The target is a rhodanese-related sulfurtransferase from the Burkholderia cepacia complex.

Target sequence: MTDPLTALQRWYASRCNGVWEHAHGIEIANIDNPGWRVKIDGASDGKPLDLHVERDEMDWISIRATDTAFAGYGGPGNLPELLALAADWIKEA

Starting nanobody sequence: QVQLQESGGGLVQPGGSLRLSCAASGFTFSSYSMYWVRQAPEKGLEWVSTISNNGNLIYYKDSVKGRFTVSRDNAKNTLYLQMNSLKPEDAAQYYCAKNDPYHPYQRVRDLSRGQGTQVTVSS

A model of the two together, with the target as the first chain:
């Protein structure tokens, strides 16, 4: 399974137990920059990551992840890239 | 006090090479991704390259890919940029930069950067 969206969905489903998902999970939303935010809470043993790439005004990503949380931001066209990085990060978690 | 000091700039002919260095202090260098940005006269800041804290993720602006190589030595708190096959359009003030870990995200112009080092490419 290499598709980032399916990997994220499967991870979320595997963590759900009736309690965990009340405070944790995955959020994908737009931001007023414009662009996207991808947030993940409730992981364990993730590798910290702090990363910024800015190819153009509308083509950028900014990621901050700890061992338990991932926060990724990007431009309007960067959602697939953000999801791929998030999926890689949950592999470490 | 975060301090970033770039060096290694100079005058080269087209096709030449330069190696830039950035000495970092005042923060845990190995915990941060580092960046090269540049600014030509009367232009905005332009992102050039990113290297993750452990060096495993590396990105380049398309126009420099294959010619520039970013690296870091976490034991020496130093960031490097090897610039080969330099072109006139590469002439700029080059800065190393870091982000602020407490903001949700930043744009290139908001990154903390040093005083820069000048790269001039002319025949």
């Amino acid at each position: 399974m290499t598709d980032p969206l399916t990997a994220l969905q499967r991870w979320y489903a595997s963590r759900c137990n009736g309690v965990w998902e009340h405070a944790h999970g995955i959020e994908i939303a737009n931001i007023d920059n414009p662009g996207w935010r991808v947030k993940i809470d409730g992981a364990s043993d993730g590798k910290p990551l702090d990363l910024h790439v800015e190819r153009d005004e509308m083509d950028w990503i900014s990621i901050r992840a700890t061992d338990t949380a991932f926060a990724g931001y990007g431009g309007p066209g960067n959602l697939p890239e953000l999801l791929a990085l998030a999926a890689d990060w949950i592999k470490e978690a | 006090q975060v301090q970033l000091q770039e060096s290694g700039g100079g005058l080269v002919q087209p096709g030449g090479s330069l190696r830039l260095s950035c000495a970092a202090s005042g923060f845990t260098f190995s915990s941060y991704s580092m960046y090269w940005v540049r600014q030509a006269p009367e232009k905005g800041l332009e992102w050039v390259s990113t290297i993750s804290n452990n060096g495993n993720l590396i990105y380049y602006k398309d126009s420099v890919k294959g010619r520039f190589t970013v690296s870091r030595d976490n034991a020496k708190n130093t960031l490097y940029l090897q610039m080969n096959s330099l072109k006139p359009e590469d002439a700029a003030q080059y800065y190393c930069a870091k982000n602020d870990p407490y903001h949700p995200y930043q744009r290139v112009r908001d990154l903390s950067r040093g005083q820069g080092t000048q790269v001039t490419v002319s025949s």

Every structure and binding outcome here comes from a prediction, and none has been measured.

## Mutant 1

The binder's Leu57, in CDR2, grazes target Leu49 and Leu51. Its Arg107, in CDR3, lies against target Trp60 and forms salt bridges with Glu54 and Glu57. What do Leu57Trp and Arg107Ile do together?

Predicted binding is weaker, so the starting design remains the parent, the best design so far. Trp57 reaches target Leu51, Leu85 and Asp88, while Ile107 only rests against Glu54. The lost salt bridges are a plausible cause, though either mutation could contribute.

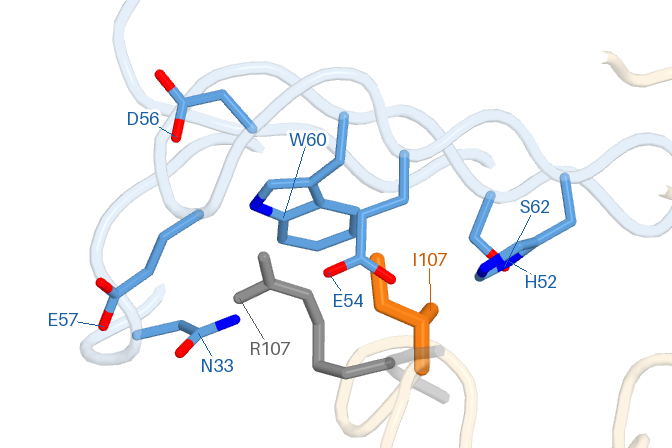
Arg107Ile near target Glu54, Glu57 and Trp60, with the old side chain gray, the new one orange and target residues blue. Each close-up shows one of several predicted models, with close polar atoms joined by dashes; the text goes by what most predictions agree on, which may be fewer bonds.

## Mutant 2

The backbone of CDR3 Gln106 hydrogen-bonds to target His52. What follows when Gln106Asn shortens the side chain?

Predicted affinity rises, and this mutant becomes the parent. The Asn106 backbone bonds to target Ser62 as well as His52, while binder Pro101 loses its bond to target Arg64. The shorter amide may suit the loop's shape better.

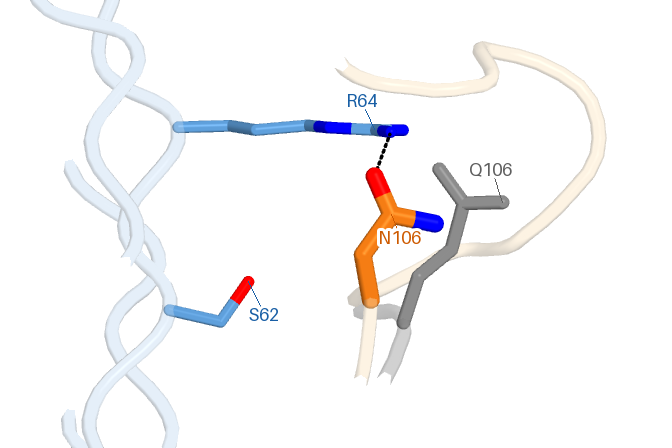
Gln106Asn beside target Ser62 and Arg64.

## Mutant 3

Asp110, in CDR3, has no lasting contact with the target. How does Asp110Tyr fare?

Computed binding goes down, and the parent stays. Tyr110 makes no steady contact either, but binder Tyr105 loses a hydrogen bond to target Asn33, suggesting an indirect effect through the loop.

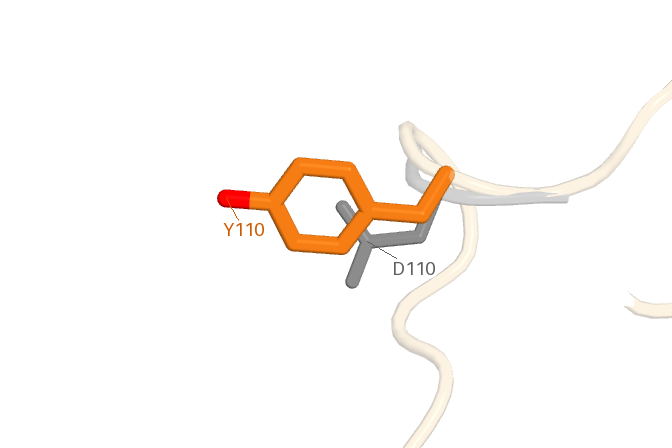
Asp110Tyr, with no target residue near enough to draw.

## Mutant 4

CDR3 Asn99 touches and hydrogen-bonds to target Asp50. What happens when Asn99Lys puts a positive charge there?

Predicted binding is much weaker, and the mutation is dropped. Lys99 forms a salt bridge with target Asp50 and bonds to Ser62 and the backbones of Leu51 and Ile63, while binder Thr50 loses contact with target Val53. These contacts do not explain so large a loss; confining a long, charged side chain may cost more than its bonds repay.

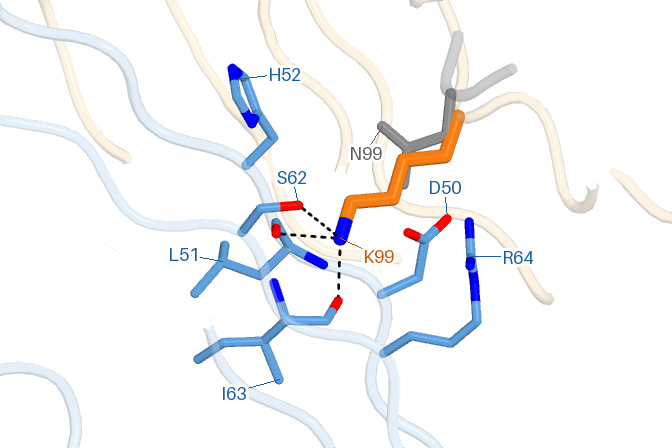
Asn99Lys among target Asp50, Leu51, Ser62 and Ile63.

## Mutant 5

CDR2 Thr50 bonds to the target's His52 backbone and touches Val53. CDR3 Tyr105 lies against target Ile31, Trp60 and Tyr73 and bonds to Asn33. What comes of Thr50Asp with Tyr105Ile?

Predicted affinity falls sharply, and neither mutation is kept. The complex can no longer be modelled reliably. A charge beside the target backbone and the loss of an aromatic ring could each be responsible.

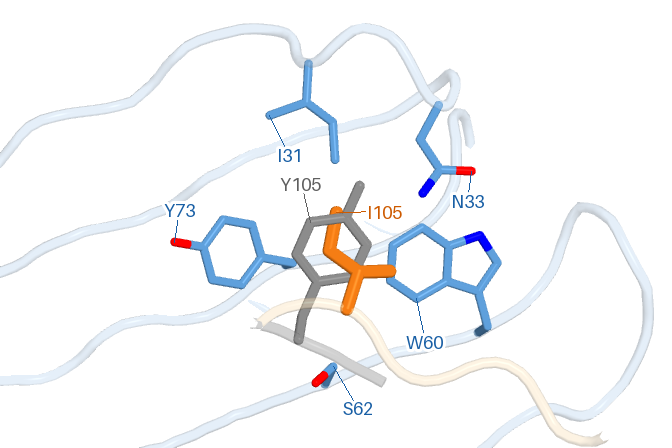
Tyr105Ile near target Ile31, Trp60 and Tyr73.

## Mutant 6

CDR3 Val108 rests against target Glu54 and bonds to it through its own backbone. What is the effect of Val108Asn?

Computed binding is about the same, so valine stays. Asn108 gives up the packing but keeps the backbone bond, which may be what matters here. Elsewhere, binder Ser33 gains packing with target Asp50 as binder Asn99 loses its hold on it.

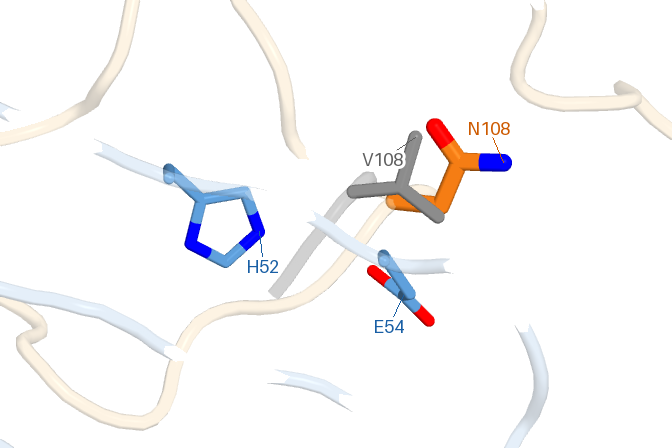
Val108Asn beside target His52 and Glu54.

## Mutant 7

Binder Leu57 lightly brushes target Leu49 and Leu51. How does Leu57Pro compare with the parent?

It is predicted to impair binding and is set aside. Pro57 grazes only Leu49, and binder Thr50 loses contact with target Val53, although binder Arg107 gains a bond to target Asn33. Proline's constrained backbone may disturb how CDR2 sits.

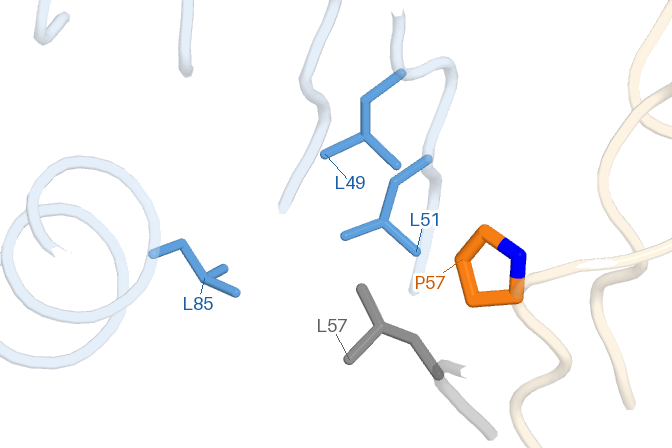
Leu57Pro near target Leu49, Leu51 and Leu85.

## Mutant 8

CDR1 Ser33 hydrogen-bonds to the backbone of target Asp50. What does Ser33Arg do beside this acidic residue?

Computed binding drops steeply, and serine is retained. No dependable arrangement of the complex emerges. Serine sits close to the target backbone, so there is probably too little room for arginine, whatever its attraction to aspartate.

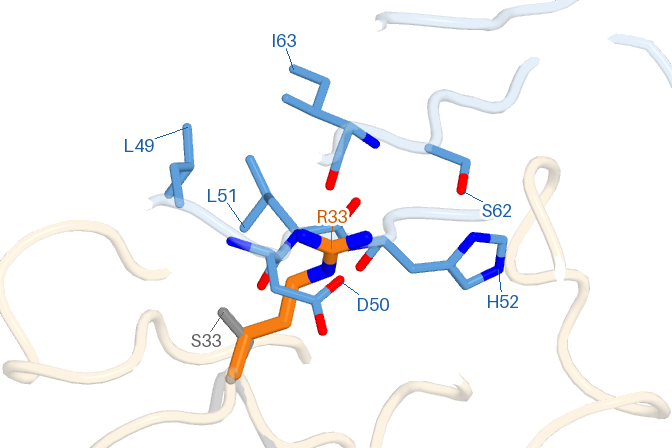
Ser33Arg laid onto the parent's pose, near target Asp50, Leu51 and His52.

## Mutant 9

Leu57Phe replaces the binder's light touch on target Leu49 and Leu51 with an aromatic ring. What is the result?

Predicted affinity falls, leaving the parent in place. Phe57 presses against Leu49, but as with proline, binder Thr50 parts from target Val53 while binder Arg107 bonds to target Asn33. Leucine's shape may help neighbouring CDR2 residues settle against the target.

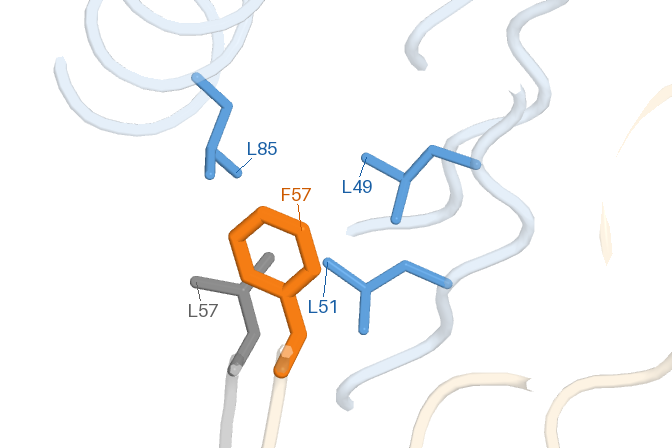
Leu57Phe near target Leu49, Leu51 and Leu85.

## Mutant 10

Binder Thr50 meets the target's His52 backbone and Val53. How does Thr50Gln, with its longer polar side chain, perform?

Predicted binding is far weaker, and the mutation is discarded. The model cannot place the binder with confidence, as also happens with the pair containing Thr50Asp. Threonine's compact combination of hydroxyl and methyl groups probably suits a tight, partly hydrophobic site.

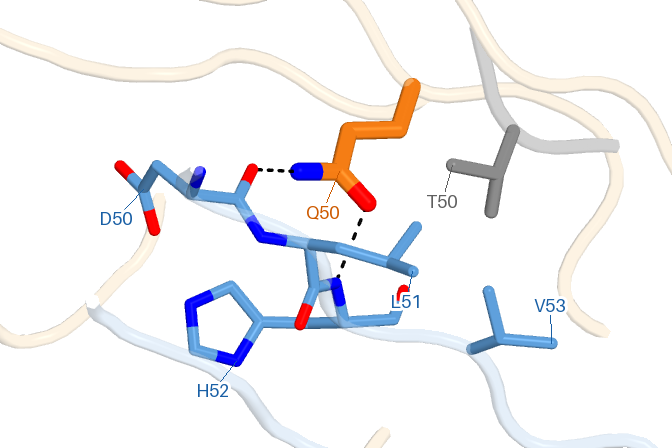
Thr50Gln beside target His52 and Val53.

## Mutant 11

Binder Tyr105 covers target Ile31, Trp60 and Tyr73 and bonds to Asn33. What follows from Tyr105Asp?

It is predicted to impair binding greatly, so tyrosine stays. Asp105 touches only Tyr73, and CDR3's backbone bonds shift at target Ser62 and are reduced at Arg64. A small, charged side chain is likely a poor partner for this hydrophobic, aromatic patch.

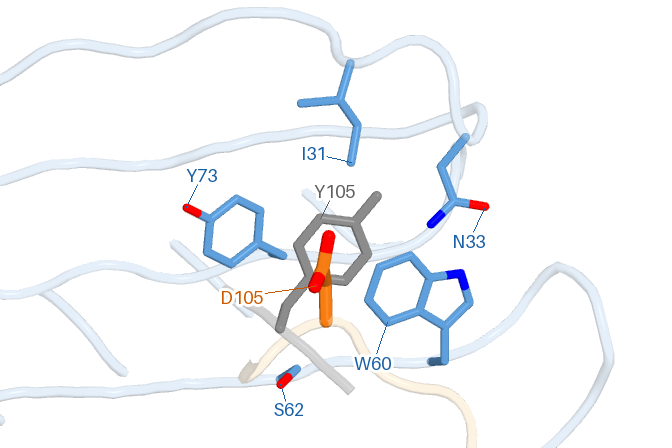
Tyr105Asp facing target Ile31, Trp60 and Tyr73.

## Mutant 12

CDR2 Tyr59 lies against target Leu51 and Val53. What happens when Tyr59Trp enlarges the ring?

Computed binding goes down sharply, and the parent is unchanged. There is no trustworthy model of the new contacts, but the bulkier indole may fit this surface poorly.

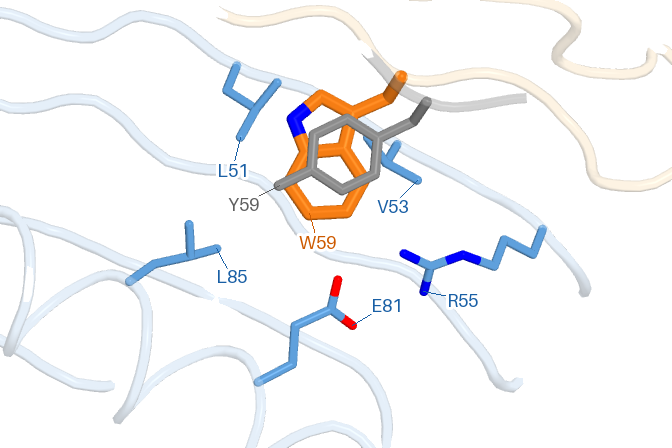
Tyr59Trp near target Leu51, Val53 and Leu85.

## Mutant 13

Neither CDR1 Ser31 nor CDR3 Tyr102 touches the target consistently. What do Ser31Asp and Tyr102Thr do as a pair?

Predicted binding is stronger, and both mutations join the parent. Neither new residue makes steady contact. Binder Arg107 gains a bond to target Asn33, and binder Asn99 loses its bond to target Asp50. This exchange does not clearly explain the gain, and neither mutation can be credited alone.

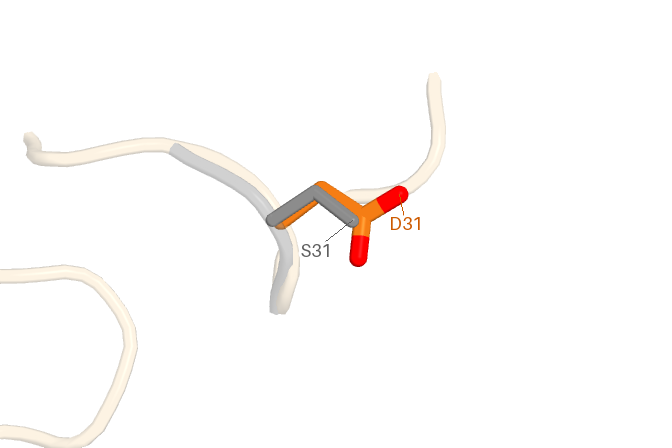
Ser31Asp, with no target residue near enough to draw.

## Mutant 14

Binder Val108 touches target Glu54 and uses its backbone to bond to Glu54 and His52. CDR3 Leu111 just reaches that histidine. How do Val108Tyr and Leu111Asn fare together?

Predicted affinity hardly moves, and the pair is not adopted. Tyr108 keeps the Glu54 contacts but not the His52 bond, and Asn111 has no steady partner. Position 108 again appears tolerant, perhaps because its bond to Glu54 needs no particular side chain.

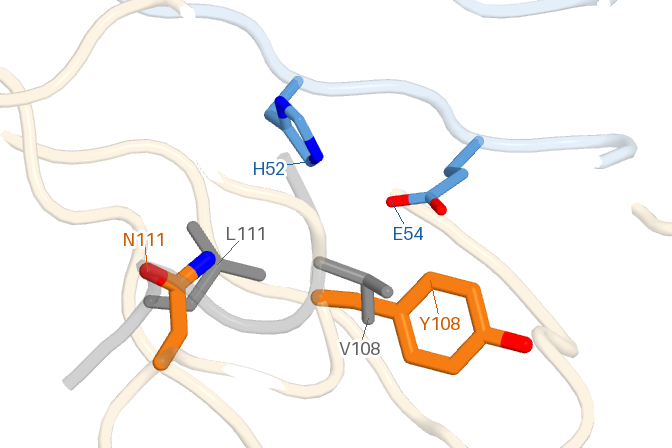
Val108Tyr and Leu111Asn near target His52 and Glu54.

## Mutant 15

The backbone of binder Asn106 bonds to target His52 and Ser62. What happens when Asn106Gln restores the original residue in the current parent?

Computed binding goes down, so asparagine remains. Gln106 makes the same backbone bonds, meaning that the Ser62 bond alone cannot explain the preference. Binder Arg107 loses its bond to target Asn33 and binder Asn99 regains its bond to target Asp50, hinting at a subtle shift in the loop.

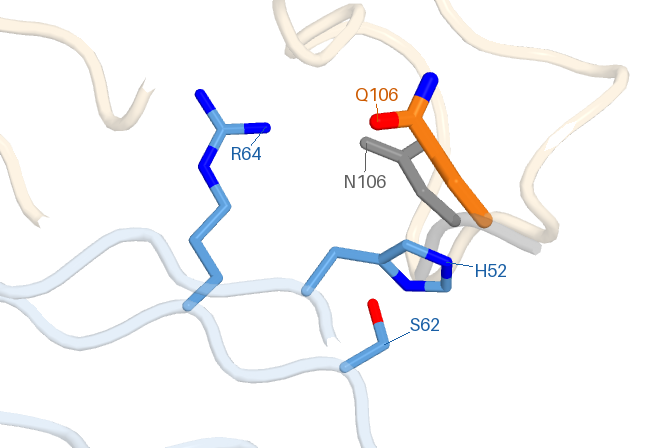
Asn106Gln beside target His52, Ser62 and Arg64.

## Mutant 16

Binder Tyr59 still rests on target Leu51 and Val53. What does Tyr59Trp do now that the parent carries Asp31 and Thr102?

Predicted binding is weaker, though by less than before, and tyrosine is kept. This time Trp59 is modelled against the same target residues, so the contacts do not explain the loss. Tyrosine's shape or hydroxyl group may be the better match.

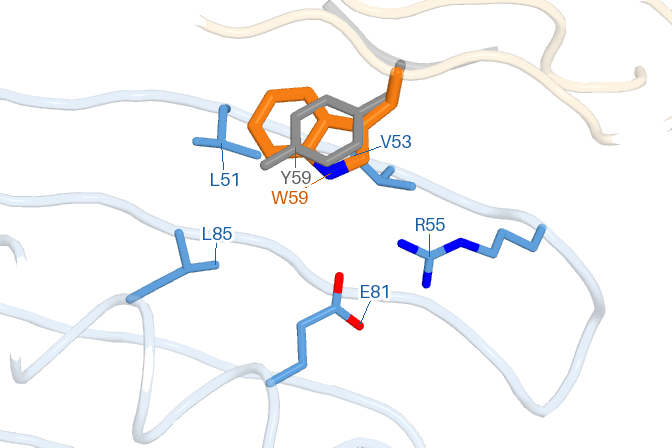
Tyr59Trp near target Leu51, Val53 and Glu81.

## Mutant 17

In CDR2, Asn54 has no steady partner, while Tyr59 covers target Leu51 and Val53. What is the effect of Asn54Glu with Tyr59Gln?

Predicted affinity falls a long way, and both are dropped. Gln59 still touches Leu51 and Val53, and Glu54 of the binder stays free. Binder Tyr35, Trp47 and Asn99 lose interactions with target His52, Arg55 and Asp50, respectively. Removing the ring may loosen the interface, but the added charge could also matter.

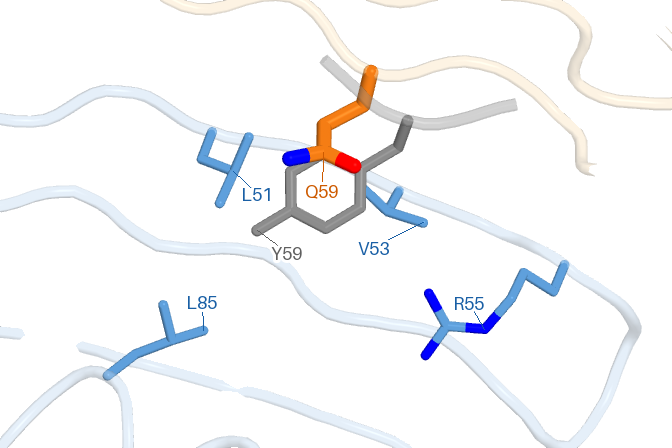
Tyr59Gln near target Leu51, Val53 and Arg55.

## Mutant 18

CDR1 Tyr35 lies against target His52 and hydrogen-bonds to its backbone. What comes of Tyr35Ile?

It is predicted to improve binding greatly, and this mutant becomes the parent. Ile35 keeps the His52 packing without the hydrogen bond. Binder Ser33 now nestles against target Asp50, and binder Asp31 replaces His103 in making a backbone bond to target Arg64. The smaller side chain may let CDR1 seat more snugly.

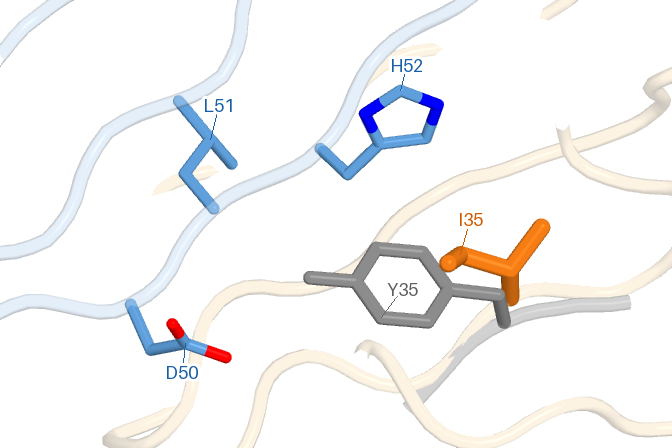
Tyr35Ile beside target Asp50, Leu51 and His52.

## Mutant 19

Binder Asn99 now bonds to target Asp50 and touches His52. How does Asn99His compare?

Computed binding is essentially unchanged, and asparagine stays. His99 keeps those contacts, packs against Asp50 and adds a bond to target Ser62, while binder Pro101 loses contact with Asp50. Unlike lysine, histidine is mostly neutral, which may be why it is tolerated.

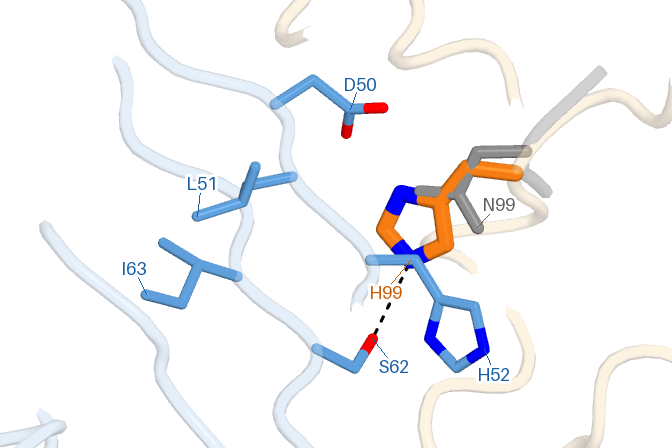
Asn99His among target Asp50, His52 and Ser62.

## What the predictions favor

The best design overall is mutant 18, which carries Ser31Asp, Tyr35Ile, Tyr102Thr and Gln106Asn. Its predicted binding is much stronger than the starting design's, and its interface is modelled with confidence.

Final nanobody sequence: QVQLQESGGGLVQPGGSLRLSCAASGFTFSDYSMIWVRQAPEKGLEWVSTISNNGNLIYYKDSVKGRFTVSRDNAKNTLYLQMNSLKPEDAAQYYCAKNDPTHPYNRVRDLSRGQGTQVTVSS

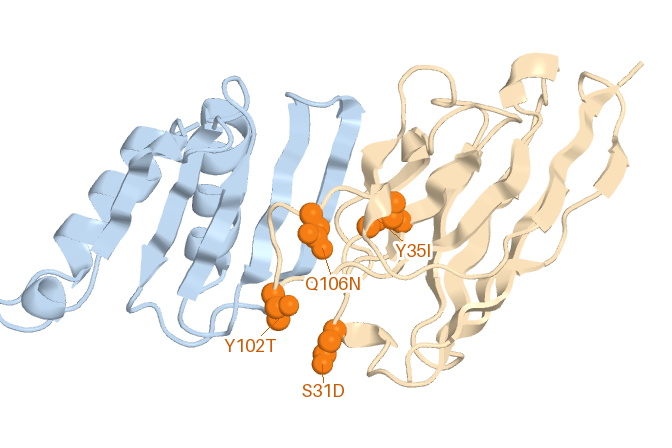
The final complex, with the target pale blue, the binder pale orange and side chains that differ from the start as orange spheres.

The modelled interface centers on the target strand from Leu49 to Asp56. Binder Ser33, Thr50 and Asn53 make hydrogen bonds along it, while Ile35, Trp47, Leu57 and Tyr59 supply packing. The predictions favor small polar residues at binder positions 33 and 50, isoleucine over tyrosine at 35, and leucine at 57 and tyrosine at 59 against the strand's hydrophobic side chains.

In CDR3, they favor aromatic Tyr105 against target Ile31 and Tyr73, asparagine over glutamine at 106, and asparagine or histidine at 99. Arg107 suits the target's acidic Glu54 and Glu57, though it is never mutated alone. Binder Asp31 and Thr102 are favored as a pair, and position 108 accepts varied side chains.

The predictions argue against long side chains at binder positions 33 and 50, proline or phenylalanine at 57, tryptophan at 59, lysine at 99, aspartate at 105 and tyrosine at 110. On this surface, they appear to reward side chains that fit the available space more than those that simply add contacts.